# A minibinder against a Rieske domain-containing protein

The surface we are looking at belongs to a Rieske domain-containing protein from Bacteroidota. It is mostly loops, with some strand alongside, and a 68-residue minibinder covers it with its second and third helices. Every structure and outcome here is a model's prediction, untested by experiment.

Here is the target: MKKNKFKIIITALLLWGSTSAFSQIAFPTITINLNYPQFQRLKLDGGFVYVEGSWKGIILYRQNDNTYLAYERACSHHPNDPCGLVQVDGSSLFMICNCCRSSFNFSDGQPMGGPASRPLIQYRIDLDGSTLKISDEIIN

And here is the starting binder: DKEEFLKKMDEALEEVVENSEDYEEFLDKISKLYLSIREKIEELGITHQEYLKRFEKYHKKFRERLSQ

This is the structural model for those sequences.
């Protein structure tokens, strides 16, 4: 076997190994018209809606006039457990998994307490006028 | 008035910080406190961002107390 053939095989193995670490959540881009009646809660700061799609659904949250945040509802502590479903607390101060009691802040999805050590997955939002798009690009 | 209410709210939040033994108790007490005063908050025109900033402040104080 010639030296050049060995070099190509090693390079291919390194590239192969470096790409296997990612788990991707794929869903079609979700398009939302903010003027529709079901989205009226998103006209108030701190308003939210649950949106179907992604792994277990999305919390779409209005932080202010020009800032919307999309958080994955799969709990970062036990995302594969059927009860690992995050919701907005009744106080609207934080998001919580009622199964493990991990809580997450709205500003960046970071855990505030409980067993979770990772933030909630946050998806990219593009806003153009009243059209809001949620894509499966993870931004945190 | 709004300023007197905010002072009382801050005093209640300080008590939750000092008397809670873990994160679950802290979050439970904070949620119950907010729900008990929500109508008054809305009546006084206290915005969601204003009370969220207060919650974050006292959550930080609570974490600092537990790390001692």
């Amino acid at each position: 076997m010639k030296k050049n053939k060995f070099k190509i095989i090693i390079t291919a193995l390194l590239l192969w190994g470096s790409t296997s670490a990612f788990s991707q959540i794929a869903f079609p881009t979700i398009t939302i018209n903010l003027n529709y009646p079901q989205f009226q809660r998103l006209k108030l700061d701190g308003g939210f809606v649950y949106v179907e799609g992604s792994w277990k659904g999305i919390i779409l949250y209005r932080q202010n006039d020009n800032t919307y945040l999309a958080y994955e509802r799969a709990c970062s502590h036990h995302p594969n457990d059927p009860c690992g479903l995050v919701q907005v607390d009744g106080s609207s101060l934080f998001m919580i998994c009622n199964c493990c009691r991990s809580s997450f802040n709205f500003s960046d999805g970071q855990p505030m307490g409980g067993p979770a050590s990772r933030p909630l997955i946050q998806y990219r939002i593009d806003l153009d006028g009243s059209t809001l798009k949620i894509s499966d690009e993870i931004i945190n | 008035d709004k300023e007197e209410f905010l002072k009382k709210m801050d005093e209640a939040l300080e008590e939750v910080v000092e008397n809670s033994e873990d994160y679950e108790e802290f979050l439970d007490k904070i949620s119950k406190l907010y729900l008990s005063i929500r109508e008054k908050i809305e009546e006084l025109g206290i915005t969601h961002q204003e009370y969220l900033k207060r919650f974050e402040k006292y959550h930080k104080k609570f974490r600092e107390r537990l790390s001692q």

We compare each mutant with the current lead, the best design so far. Substitutions are always in the binder, and the partners they touch belong to the target.

## Arg101 and the loop from Asp89 to Phe94

We begin with Glu24 to Arg. The glutamate, on helix 2, lies against the target's Arg101 and forms a salt bridge with it. The predicted call is that binding is sharply down. No reliable pose emerges, probably because an attraction has become a repulsion.

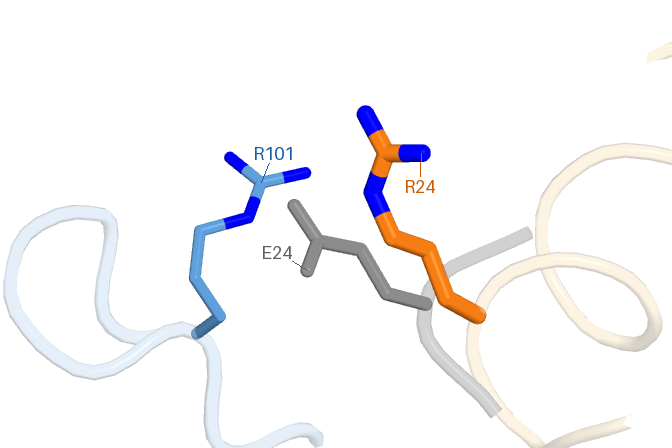
Glu24 to Arg near Arg101, with the old side chain gray, the new one orange and target residues blue. Here and below, any dashes link polar atoms that lie close in one sampled model; the discussion ignores those that don't recur across predictions.

Next come Ser31 to Leu and His48 to Thr. The serine hydrogen-bonds to Asp89, while the histidine, on helix 3, rests on Gly46 and Ser92. The pair severely compromises predicted affinity. The binder's placement becomes uncertain. Leucine cannot make serine's hydrogen bond and threonine lacks histidine's reach, so either could be responsible.

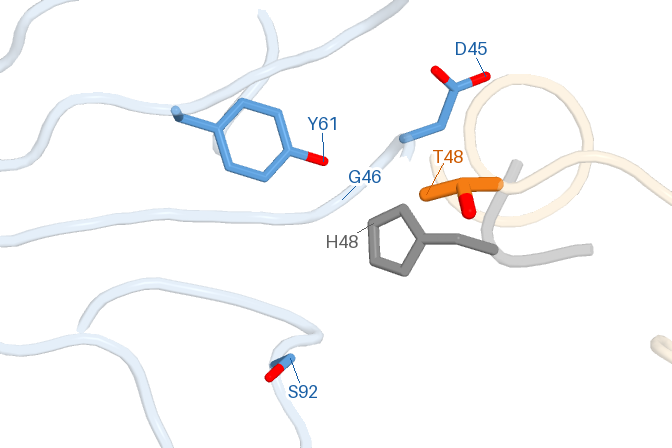
His48 to Thr, with Asp45, Gly46, Tyr61 and Ser92.

On helix 3, take Leu52 to Ala with Glu56 to Ile. Leu52 leans on Leu93, and Glu56 has no regular partner. When these are applied, contact with the target should weaken greatly. Ala52 still meets Leu93 and Ile56 stays unengaged, but the binder shifts, trading several contacts for others. Alanine may be too small to hold it in place.

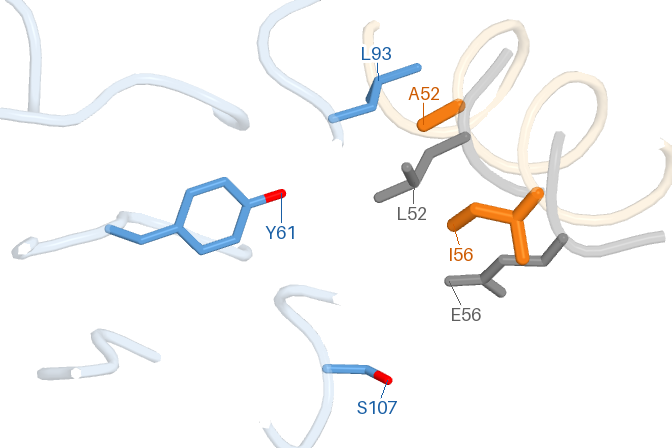
Leu52 to Ala and Glu56 to Ile, with Tyr61, Leu93 and Ser107.

Now Gln49 to Glu and Phe55 to Asp. Gln49 hydrogen-bonds to the backbone of Gln63, and Phe55 spans Leu93, Phe94 and Met112. Engineered into the current lead, they loosen modelled binding drastically. The model cannot settle on a pose. Burying a charge against that hydrophobic patch is probably costly, though Glu49 may contribute.

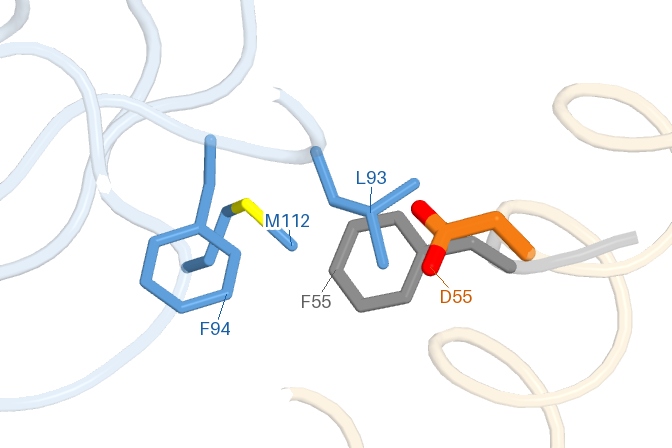
Phe55 to Asp, with the mutant laid onto the earlier design's pose beside Leu93, Phe94 and Met112.

We return to Glu24 to Arg, at the Arg101 salt bridge, and add Tyr34 to Arg, where the ring covers Ser91 and Leu93. The call from the model is that binding is down. Arg34 keeps both partners, while Arg24 sits against Arg101, a likely repulsion. The contacts do not explain why this fares less badly than Arg24 alone.

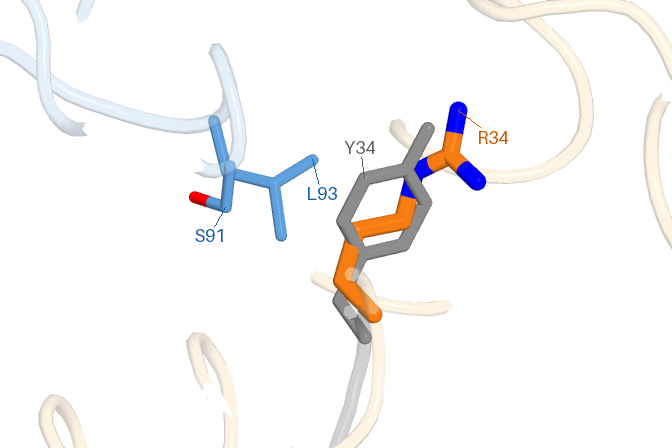
Tyr34 to Arg, with Ser91 and Leu93.

## Around Leu93 and Asn64

This mutant combines Ile30 to Val and Gln49 to Arg. Ile30 only grazes Leu93, and Gln49 has its bond to the Gln63 backbone. The combination boosts predicted affinity and becomes the current lead. Val30 also grazes Leu93, Arg49 just brushes Asn64, and Tyr34 lets go of Ser91. These contacts offer no clear explanation.

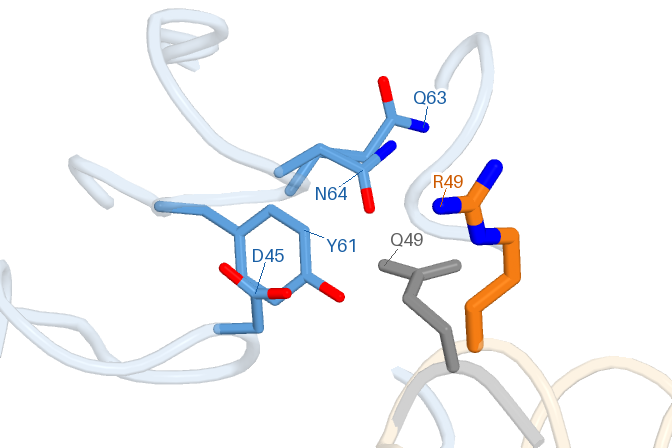
Gln49 to Arg, with Asp45, Tyr61, Gln63 and Asn64.

On helix 2, we try Tyr34 to Ile and Leu35 to Gln, whose old side chains touch Leu93 and Ser91 respectively. With both in place, binding should strengthen, and we carry them forward. Ile34 meets Ser91 and Leu93, and Gln35 meets Gly90 and Ser91. A compact hydrophobe beside a polar neighbor may suit this partly polar loop, though we cannot divide the credit.

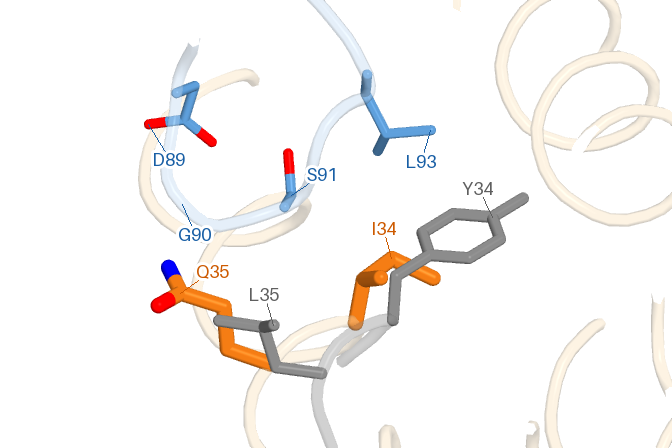
Tyr34 to Ile and Leu35 to Gln, with Asp89, Gly90, Ser91 and Leu93.

Consider Tyr51 to Leu, on helix 3, where the tyrosine presses on Leu93. Built into the current lead, it tightens computed binding, so we keep it. Leu51 hardly reaches Leu93, Gln35 leaves Ser91, and Arg38 moves its backbone hydrogen bond from Gly90 to Ser91. Removing the ring may give the loop room to settle.

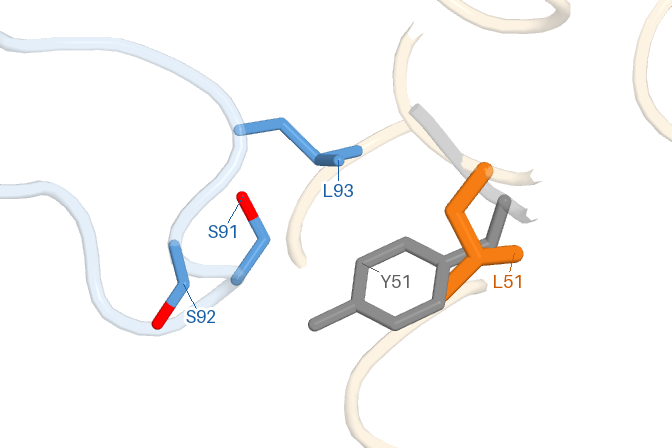
Tyr51 to Leu, with Ser91, Ser92 and Leu93.

## Asp89, Met112 and their neighbors

Now Ser31 to Ala and His59 to Lys. Ser31 bonds to Asp89, while His59, on helix 3, lies on Met112 and hydrogen-bonds to its backbone. Our predicted call is that binding is far down. Ala31 touches Phe94 but cannot bond to Asp89, and Lys59 stays on Met112 while bonding to Asn105 instead. The missing hydroxyl is a plausible cause, as is the new charge.

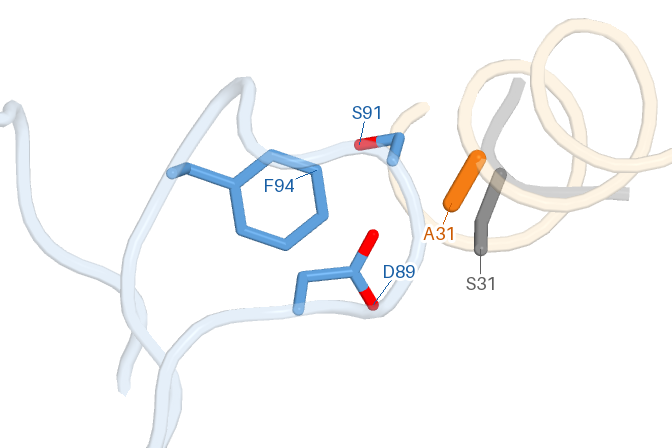
Ser31 to Ala, with Asp89, Ser91 and Phe94.

Next, Ser31 to Gln comes with Gln35 to Asp, changing the partners of Asp89 and Gly90. These substitutions badly compromise modelled affinity. Gln31 lies against Asp89 and Gly90 without the hydrogen bond, Asp35 disengages, and Arg38 reverts to Gly90. Glutamine may be too long to copy serine's geometry, and aspartate may be unwelcome near an acidic loop.

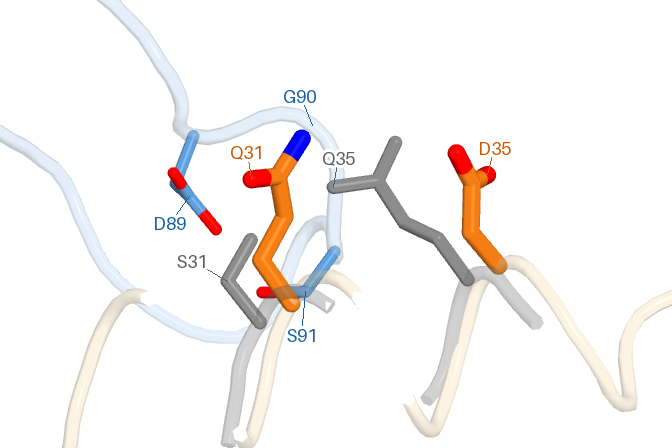
Ser31 to Gln and Gln35 to Asp, with Asp89, Gly90 and Ser91.

Take Ile34 to Arg with Phe55 to Tyr. Ile34 covers Ser91 and Leu93, and Phe55 covers Leu93, Phe94 and Met112. Once these are applied, the interaction should weaken considerably. Arg34 retains its partners, but Tyr55 loses Met112 and Arg38 loses its bond to Ser91. Both substitutions bring polar groups toward hydrophobic surface, which may explain the drop.

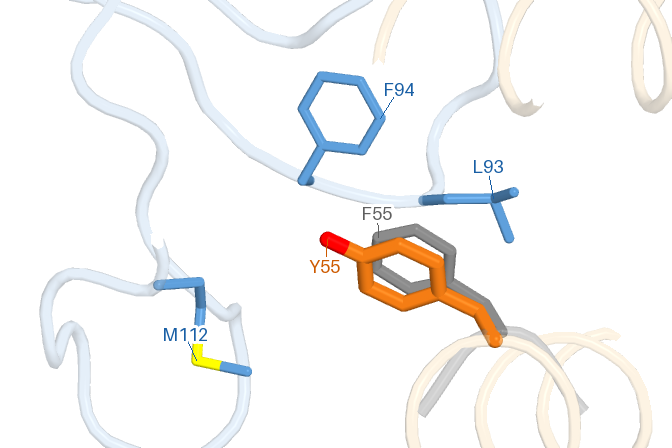
Phe55 to Tyr, with Leu93, Phe94 and Met112.

Here, Ile34 to Arg, over Ser91 and Leu93, accompanies Glu24 to Gln, opposite Arg101. Placed in the current lead, they greatly loosen predicted binding. Both keep their neighbors, but Gln24 cannot form the salt bridge, and Arg38 again releases Ser91. New salt bridges, from Asp28 to Arg101 and Arg49 to Asp45, apparently fail to compensate.

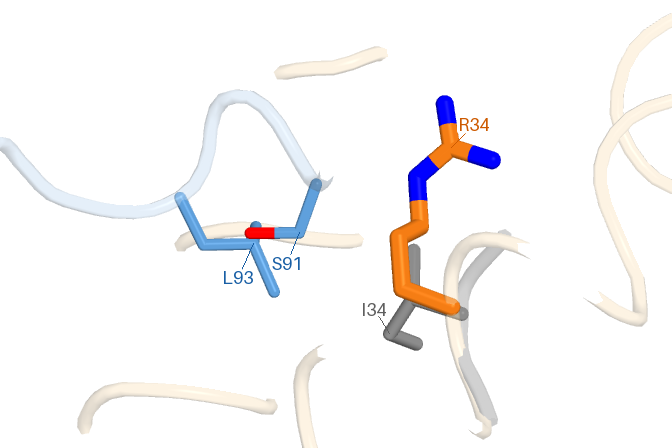
Ile34 to Arg, with Ser91 and Leu93.

Back on helix 3, we have Leu52 to Met and His59 to Phe. Leu52 touches Leu93, and His59 contacts both Met112 and its backbone. The computed call is that binding is up, making this the current lead. Met52 stays on Leu93, and Phe59 stays on Met112 without the hydrogen bond. Nonpolar fit may matter more here than that bond, though either substitution could supply the gain.

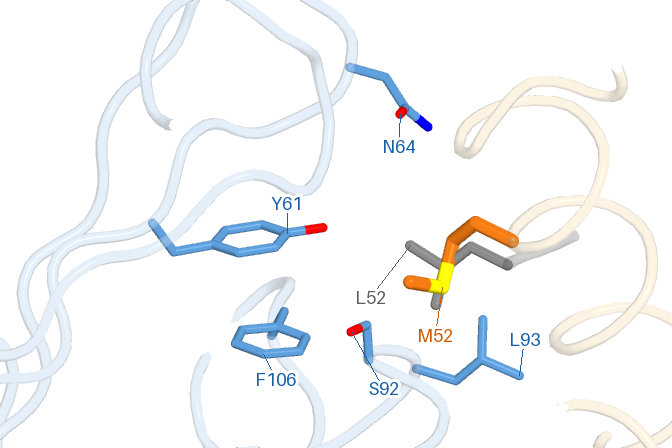
Leu52 to Met, with Tyr61, Asn64, Ser92, Leu93 and Phe106.

Then comes Ser31 to Lys with Arg38 to Glu, both on helix 2. Ser31 bonds to Asp89 and now also touches Phe94, while Arg38 bonds to the Ser91 backbone. This mutant reduces predicted affinity. Lys31 makes a salt bridge with Asp89, but Glu38 finds no lasting partner. The binder shifts, with Tyr23 bonding to Ser103 and the Arg101 backbone. The new bonds seemingly cannot replace the original hold on the loop.

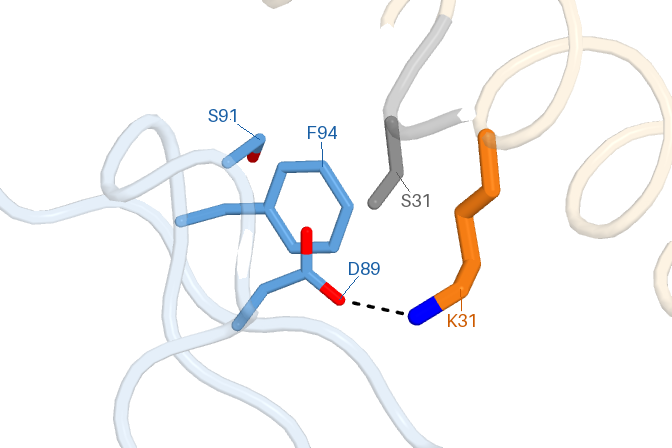
Ser31 to Lys, with Asp89, Ser91 and Phe94.

## Asp45, Gly113 and the surface between

We turn to Tyr23 to Asp and Arg49 to Gln. Tyr23, on helix 2, rests on Gly113, and in the current lead Arg49 forms a salt bridge with Asp45. With these applied, binding should persist about unchanged, and the lead stays. Asp23 still meets Gly113, and Gln49 hydrogen-bonds to Asp45, suggesting that neither the ring nor the positive charge is essential.

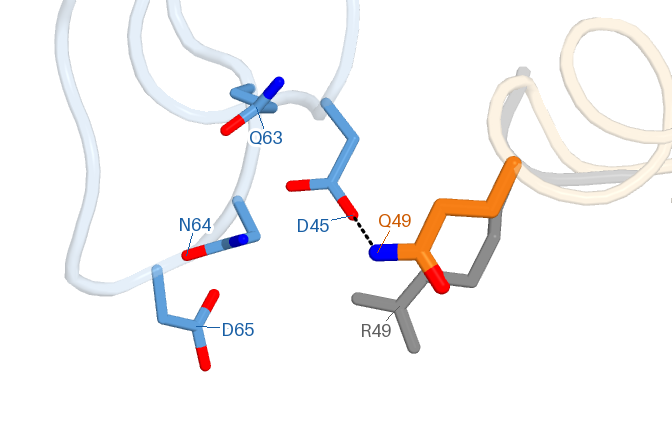
Arg49 to Gln, with Asp45, Gln63, Asn64 and Asp65.

Now Leu51 to Phe, where the leucine scarcely touches Leu93. Introduced into the current lead, it loosens modelled binding. Phe51 and Ile34 both gain contact with Leu93, and Gln35 with Ser91, but Phe55 loses Phe94. Like the earlier tyrosine, this ring may crowd the loop, so adding contact need not improve the fit.

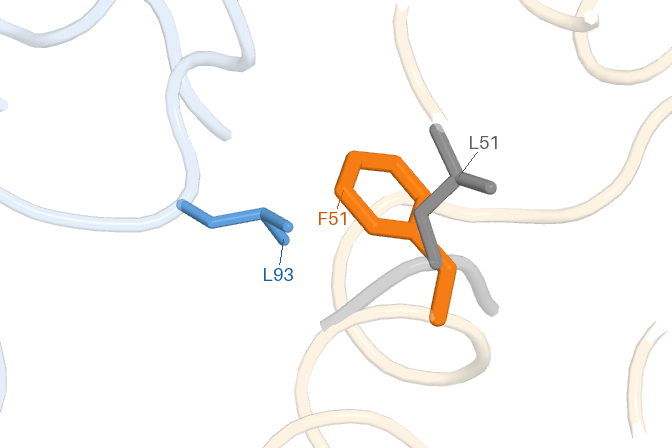
Leu51 to Phe, with Leu93.

Arg49 to Asn and Met52 to Ile alter the salt bridge to Asp45 and the packing on Leu93. The predicted call is flat, and we keep the current lead. Asn49 hydrogen-bonds to Asp45, Ile52 holds Leu93, and Ile34 reaches it too. Each replacement seems able to do its predecessor's job.

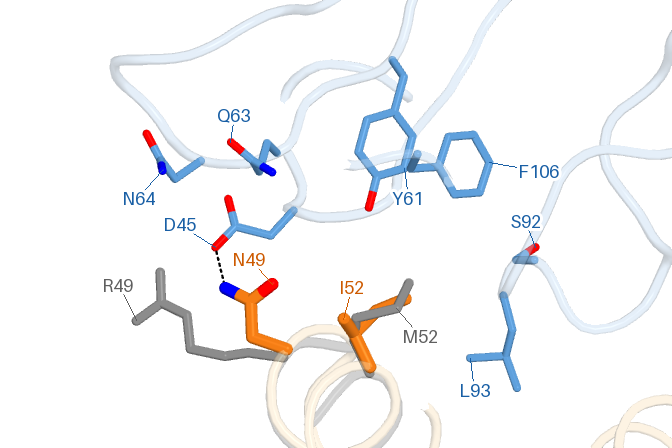
Arg49 to Asn and Met52 to Ile, with target residues including Asp45, Tyr61 and Leu93.

We also try Leu27 to Trp with Phe59 to His. Leu27, on helix 2, sits on Phe94 and Met112, and Phe59 on Met112. The pair lowers computed affinity. Trp27 keeps both partners and hydrogen-bonds to Ser103, while His59 touches Met112 without its former backbone bond. Tryptophan may be too bulky, or histidine too polar.

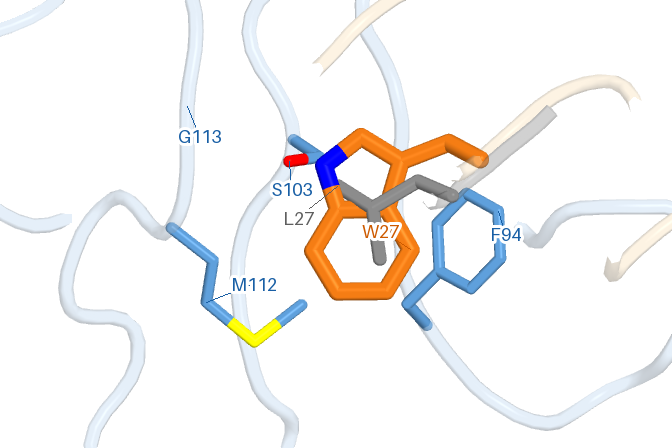
Leu27 to Trp, with Phe94, Ser103, Met112 and Gly113.

## What this surface wants

The best design overall carries Val30, Ile34, Gln35, Arg49, Leu51, Met52 and Phe59. It is predicted to bind far better than the start, with a confidently modelled interface.

Its sequence is: DKEEFLKKMDEALEEVVENSEDYEEFLDKVSKLIQSIREKIEELGITHRELMKRFEKYFKKFRERLSQ

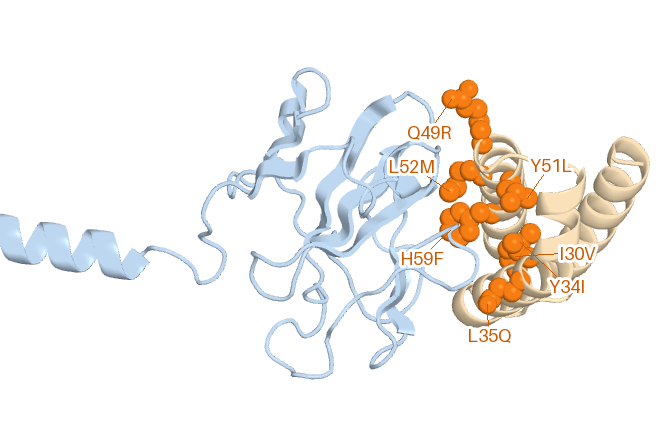
The final complex, with the target pale blue, the binder pale orange and side chains that differ from the start as orange spheres.

The predictions favor a hydrophobic center over the target's Leu93, Phe94 and Met112, supplied by the binder's Leu27, Phe55, Phe59 and a methionine or similar side chain at 52. At 51, they prefer leucine to an aromatic ring.

Around that center, they favor an acid at binder position 24 facing Arg101, and a small hydrogen-bond donor at 31 facing Asp89. Ile34, Gln35 and Arg38 follow the loop at Gly90 and Ser91, while His48 rests on Asp45 and Gly46 and bonds to Tyr61. Position 23 appears tolerant, and 49 accepts arginine or an amide opposite Asp45.

The clearest things to avoid, on these predictions, are arginine at 24 and aromatic bulk at 51, each examined alone. Paired substitutions also argue, less firmly, against replacing Ser31 or Arg38, putting arginine at 34, shrinking 52 to alanine, or adding polarity at 55.